Designing a minibinder against S-adenosylmethionine decarboxylase proenzyme

A tryptophan, set on a strand with histidines nearby, is the most distinctive residue of this site. The site is made mostly of strands and belongs to S-adenosylmethionine decarboxylase proenzyme from a Bdellovibrionales bacterium. Every structure and binding effect described here comes from computation, not measurement.

The target sequence, possibly a single domain, is: MNLDPDMSPESEEFEHLLGLHTIVEYIGAEREVIAHASALEPILLEAVRVCGATYIDHRVNQFVPYGASGVVLIAESHISFHSWPEHCYMAMDLFTCNLSMDASGAVQYVADRIGAERFESRVLKRGF

The starting binder, 89 residues long, is: GELKLIAEEMQMTAGRIAFVADFKQERANQLAKVLREAAEGGGATEEQRKEINKYTYIVDTLAFIADMLAAEYERLAKRYAKVAEEENQ

Computed backbone of the complex, before any changes:
């Protein structure tokens, strides 16, 4: 029996868990997809829906001759990305204060849509 | 070498900071416009209040992102300095 029955195991892992930061390396992505902000923009906006987040705003930027970056603002914080088509690679990060969001589903959805051969991800817990 | 890779990461991070700063400035300008219109009208309508809340959240979140990127840039700069010192040995 716990000395404090109101505390759950999840809350005791971090006294003040404030959020999760998912950091993803997409490897072997389709060059033609990740080269263009116009292709990535709708993919990232749909990823917001997939993870159950609430869209607020976004901005994307097209590099010359190719490559894109951007930020999608959600009620739960943000998704950001940067692509290197010359390396068939895209970096993405998703920060959320809503621990019930399906971040892993959004990560997989993006991998599928950009044709990544694989991805590596880390989750950093933010709190004290 | 390793120094070149770190420098490339720093350059990309600096570019992301500049991008976020520009995005923040655009939305801050929109917030200032709504605030000015509300003041001229003798107070914010419900629609203006919703816009003010939305743009305030946007600006605050972009500031948070910029702070995260600045911290990452500082981390990279420290790593660069450490590696550079080791290579001068």
């Amino acid at each position: 029996m716990n000395l404090d029955p109101d505390m759950s195991p999840e809350s005791e892992e971090f006294e003040h868990l404030l959020g999760l930061h998912t950091i993803v390396e997409y490897i072997g992505a389709e060059r033609e997809v990740i080269a263009h902000a116009s292709a990535l923009e709708p993919i990232l906006l749909e990823a917001v829906r997939v993870c159950g987040a609430t869209y607020i705003d976004h901005r994307v930027n097209q590099f010359v001759p190719y490559g894109a970056s951007g930020v999608v603002l959600i009620a739960e914080s943000h998704i950001s990305f940067h692509s290197w088509p010359e390396h068939c690679y895209m970096a993405m990060d998703l920060f959320t204060c809503n621990l019930s969001m399906d971040a892993s589903g959004a990560v997989q959805y993006v991998a599928d849509r950009i044709g990544a051969e694989r991805f590596e991800s880390r989750v950093l817990k933010r709190g004290f | 070498g390793e120094l070149k890779l770190i420098a490339e990461e720093m350059q990309m991070t600096a570019g992301r900071i500049a991008f976020v700063a520009d995005f923040k400035q655009e939305r801050a300008n929109q917030l200032a416009k709504v605030l000015r219109e509300a003041a001229e009208g003798g107070g914010a309508t419900e629609e203006q209040r919703k816009e003010i809340n939305k743009y305030t959240y946007i600006v605050d979140t972009l500031a948070f992102i910029a702070d995260m990127l600045a911290a990452e840039y500082e981390r990279l700069a420290k790593r660069y300095a450490k590696v550079a010192e080791e290579e001068n040995q």

The binder meets the target with helices 1 and 2. Each mutant carries one substitution in the binder and is compared with the running best, initially the starting design.

Q: Binder I58, on helix 2, lies against target I56, D57 and L73. What does I58R do?

A: It brings a large predicted loss. The arginine forms a salt bridge with target D57 and a hydrogen bond to the I56 backbone, but leaves L73, and the binder shifts. The new polar bonds apparently cannot replace the hydrophobic fit.

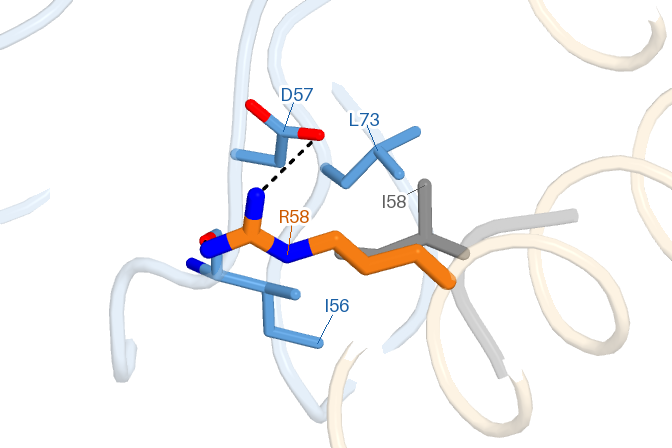
I58R, with the old side chain in gray, the new one in orange, and target I56, D57 and L73 in blue. Each close-up shows one of several predicted models, with close polar atoms joined by dashes; the text counts only contacts that most of the models share.

Q: Binder F23, on helix 1, covers target D57, H58, R59 and L73. How does F23D fare?

A: It is predicted to impair binding severely, and no reliable binding arrangement emerges. Aspartate probably gives up too much nonpolar surface and may repel target D57.

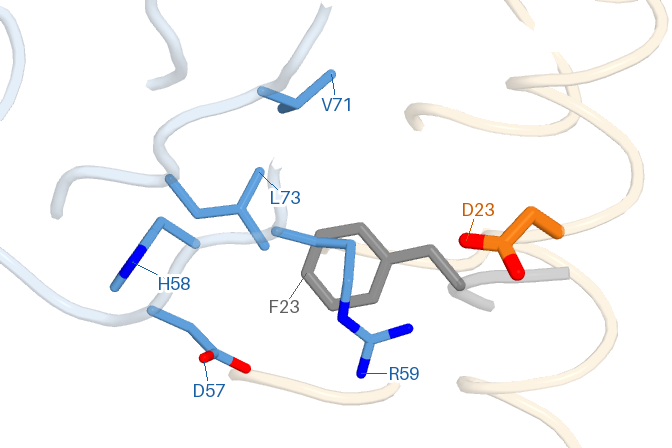
F23D, laid onto the earlier pose, with target D57, H58, R59 and L73.

Q: Binder I65, on helix 2, rests against target H78. What follows from I65S?

A: The result is a predicted loss. Serine still reaches H78, but a small polar group likely covers it less well.

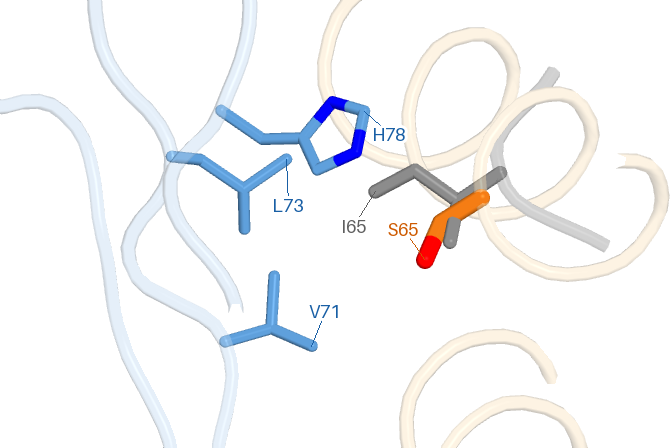
I65S near target V71, L73 and H78.

Q: Binder M12, on helix 1, touches target H82 and W84. What happens with M12I?

A: Predicted binding holds about level. Isoleucine keeps both contacts, so a branched side chain seems to serve equally well.

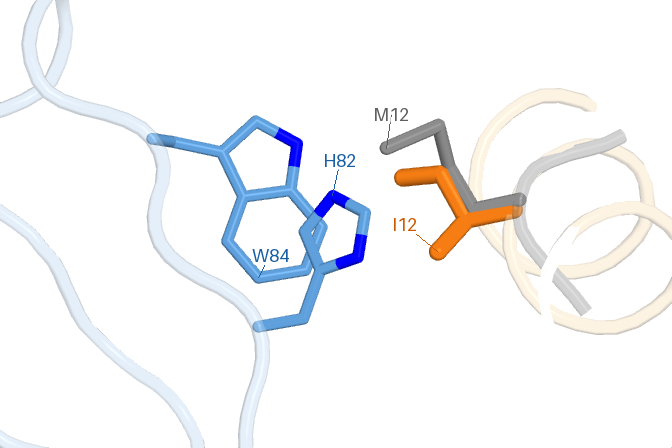
M12I beside target H82 and W84.

Q: And M12L, facing the same target rings?

A: Again there is little predicted change. Leucine touches only target W84, suggesting that the H82 contact is dispensable.

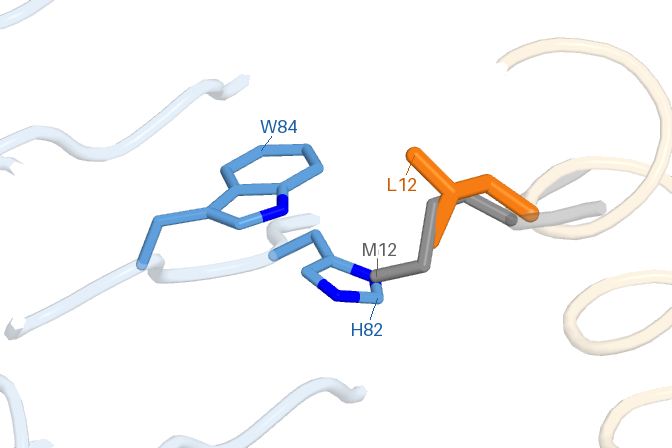
M12L with target H82 and W84.

Q: What if M12S puts a small polar residue there?

A: This too is predicted to be roughly neutral. Serine still meets target W84, and side-chain size appears to matter little here.

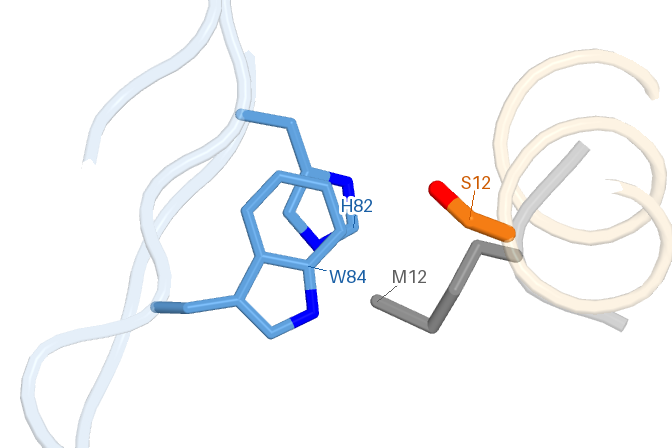
M12S next to target H82 and W84.

Q: Binder L62, on helix 2, sits against target L73. How does L62M compare?

A: It is predicted to impair binding. Methionine also touches L73, so the contacts alone do not explain the result. Leucine's compact shape may fit better.

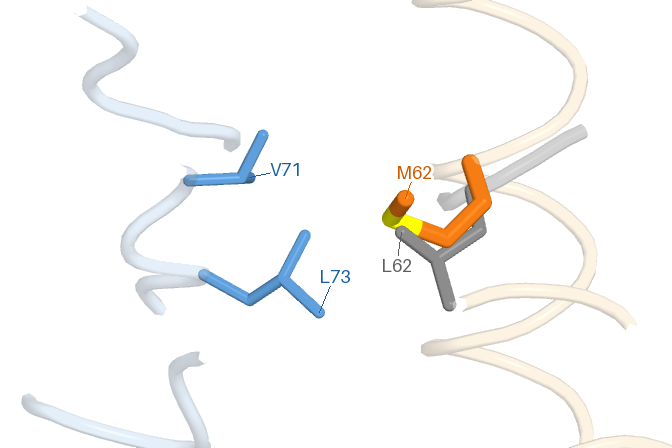
L62M near target V71 and L73.

Q: Back at binder I65, against target H78, what does I65N do?

A: A large predicted loss follows. Asparagine only grazes target V71 and H78. Taken with the serine mutant, this suggests the position needs a nonpolar side chain.

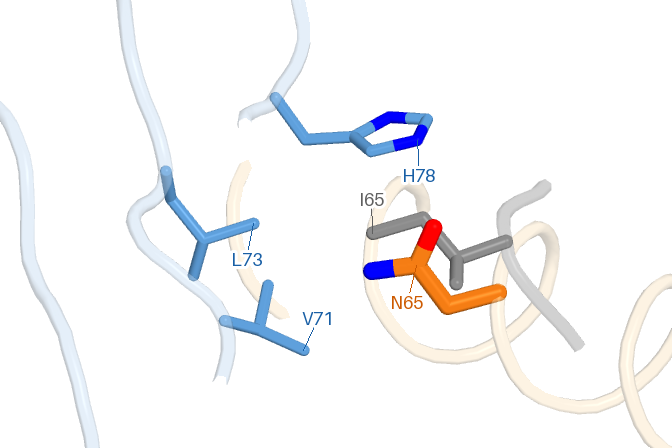
I65N with target V71, L73 and H78.

Q: Binder Y57, on helix 2, lies against target I56, I74 and A75 and hydrogen bonds to the backbone of I74 and A75. What comes of Y57L?

A: The mutant shows a predicted loss. Leucine retains only target I56, and binder F64 loses target H78. Lacking tyrosine's reach and hydroxyl, it probably cannot secure this part of the site.

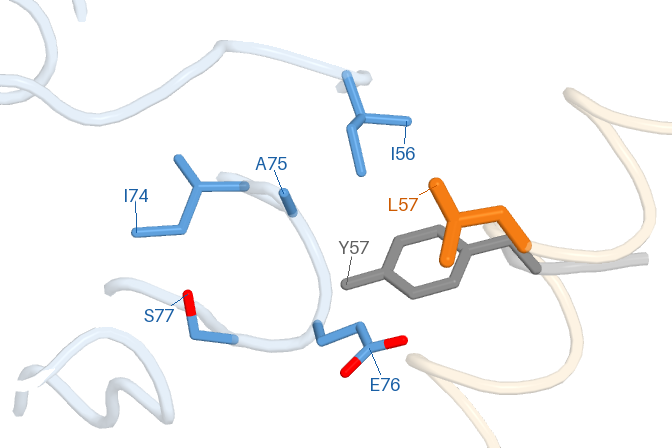
Y57L beside target I56, I74 and A75.

Q: What about Y57A, which trims that same tyrosine to a methyl group?

A: It is predicted to impair binding. Alanine makes no lasting target contact, and binder K54, T61 and F64 also lose contacts, hinting that the tyrosine steadies helix 2.

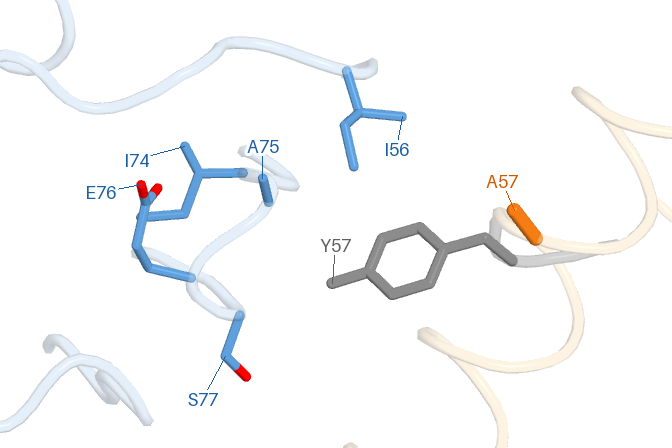
Y57A with target I56, I74 and A75.

Q: How does Y57E fare in the spot facing target I56, I74 and A75?

A: This is another predicted loss. Glutamate touches only I56, and the backbone hydrogen bonds are gone. Its carboxylate, unlike a hydroxyl, cannot donate one, so polarity alone seems insufficient.

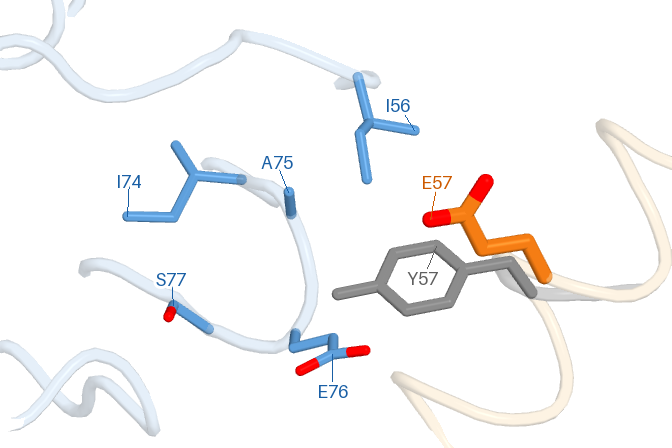
Y57E near target I56, I74 and A75.

Q: Binder R16, on helix 1, hydrogen bonds to target S80 and forms a salt bridge with target D93. What does R16M do?

A: It gives a predicted gain, and the mutant becomes the running best. Methionine gives up both bonds and lightly brushes target S69, G70, V71, S80, F81 and H82. Possibly the arginine's bonds do not repay the cost of stripping water from its charge.

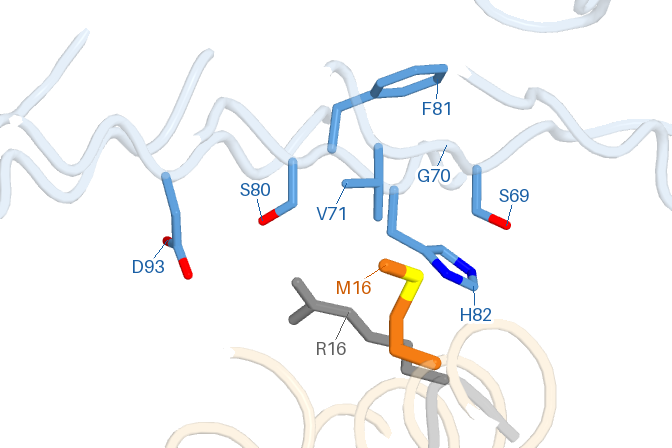
R16M among target S69, V71, S80, H82 and D93.

Q: With R16M carried forward, what is the effect of M68L, where helix 2 meets target H78?

A: Predicted binding is about the same, so M68 stays. Leucine only skims target H78 and R126, implying that close contact here is not essential.

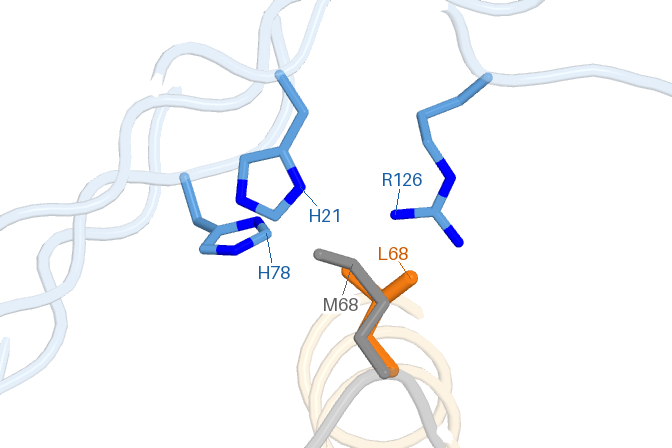
M68L with target H21, H78 and R126.

Q: Binder K54, on helix 2, touches target I56 in the starting design. What does K54L change?

A: It changes little in predicted binding and is not kept. Leucine makes only faint contact with I56, probably too little for its hydrophobicity to count.

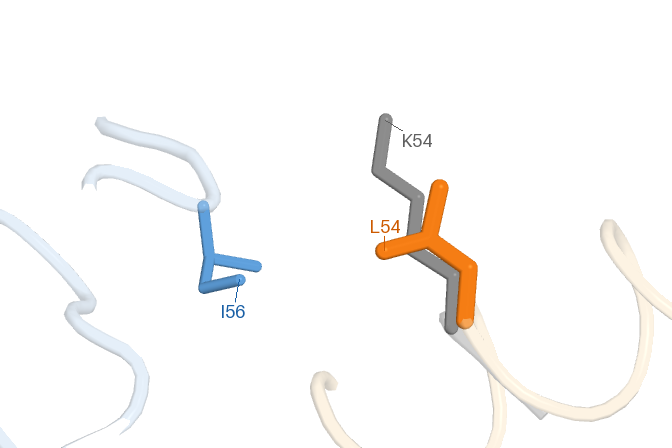
K54L beside target I56.

Q: Binder R49, on helix 2, has no lasting contact with the target. What happens with R49Q?

A: The prediction is essentially unchanged, and R49 remains. Glutamine also stays clear of the target, which likely explains the indifference despite small contact shifts along helix 1.

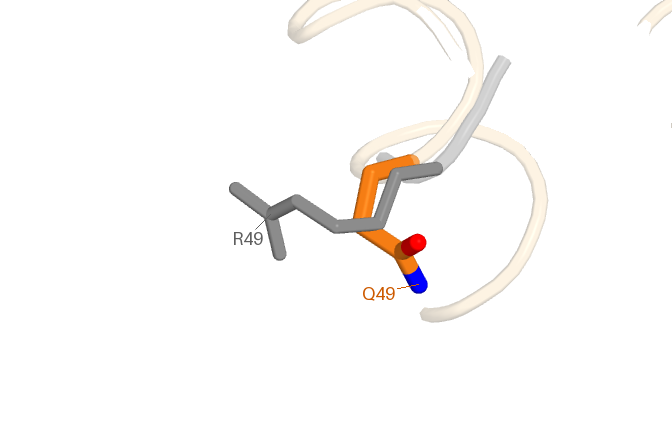
R49Q, with no target residue close enough to be drawn.

Q: Returning to binder L62, against target L73, how does L62F do?

A: The predicted loss is large, and the binder cannot be placed with confidence. The ring may be too bulky. Together with the methionine mutant, this points to a space that suits leucine's shape.

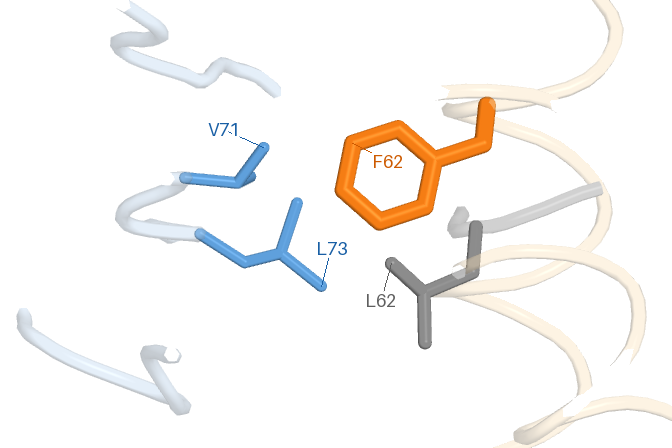
L62F near target V71 and L73.

Q: Binder F19, on helix 1, spans target R59, V60, N61, G70 and V71 in the starting design. What follows from F19K?

A: It is predicted to impair binding sharply, leaving no trustworthy model of the complex. A positive charge beside target R59, on an otherwise uncharged patch, is a plausible cause.

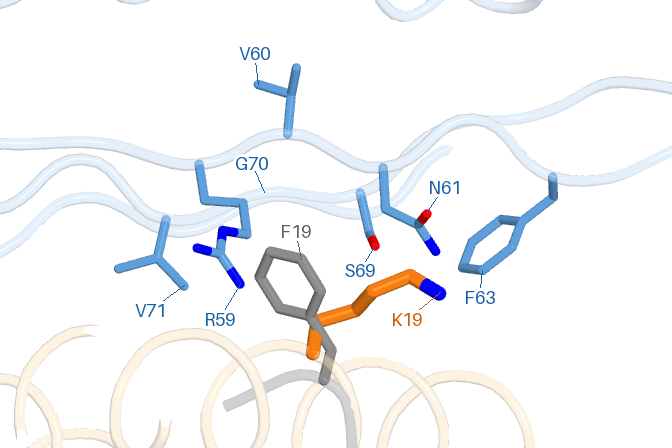
F19K, laid onto the earlier pose, with target R59, N61, G70 and V71.

Q: What does F19T do on that same patch?

A: It yields a predicted loss. Threonine makes only glancing contact with target R59, N61 and S69, and binder D22 loses a salt bridge with R59. The side chain is probably too short to fill the space.

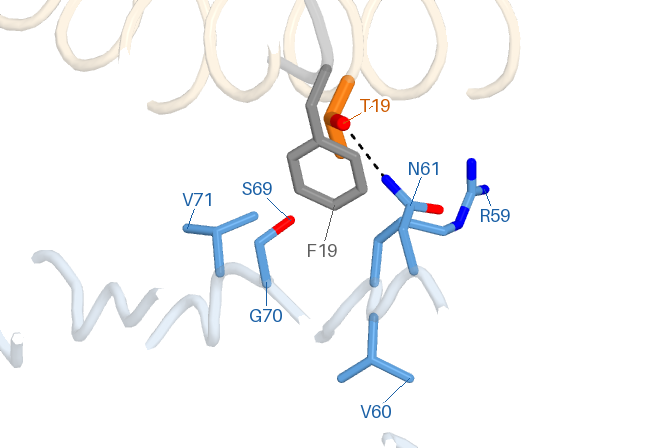
F19T with target R59, N61, S69 and V71.

Q: And how does F19M fare there?

A: It is predicted to improve binding and becomes the running best. Methionine lies against target R59, G70 and V71, while binder M16 settles against target S69 and binder E9 against target W84. A flexible nonpolar chain may let helix 1 seat better than the rigid ring does.

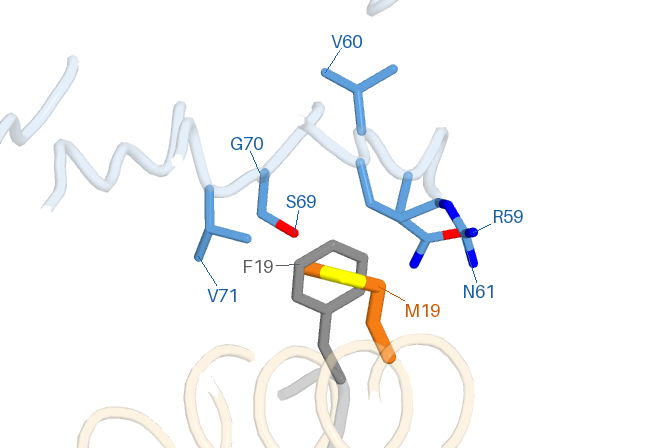
F19M beside target R59, G70 and V71.

The best design overall carries R16M and F19M. It has a confidently modelled interface and is predicted to bind better than the start.

Its sequence is: GELKLIAEEMQMTAGMIAMVADFKQERANQLAKVLREAAEGGGATEEQRKEINKYTYIVDTLAFIADMLAAEYERLAKRYAKVAEEENQ

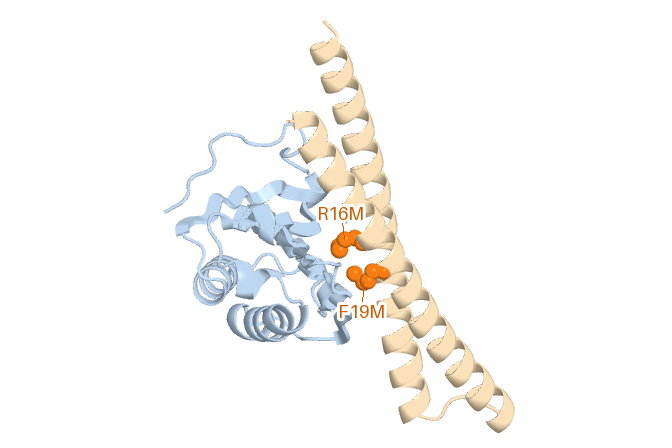
The final complex, with the target in pale blue, the binder in pale orange and the substituted side chains as orange spheres.

The predictions favor a binder that covers the target's strands with well-fitted nonpolar side chains. On helix 1, that means methionine at 16 and 19, near target S69, G70 and V71, and phenylalanine at 23, over target D57 to R59 and L73. On helix 2, they favor isoleucine at 58 and leucine at 62 against target L73, isoleucine at 65 against target V71 and H78, and tyrosine at 57 to bond with the backbone of target I74 and A75.

Binder positions 12, 49, 54 and 68 tolerate the substitutions tried, even though 12 faces the conspicuous target W84. The predictions argue against the charges tried at 16, 19, 23, 57 and 58, even those that form a salt bridge. They also disfavor small polar residues at 19 and 65, giving up the tyrosine at 57, and longer or bulkier side chains at 62.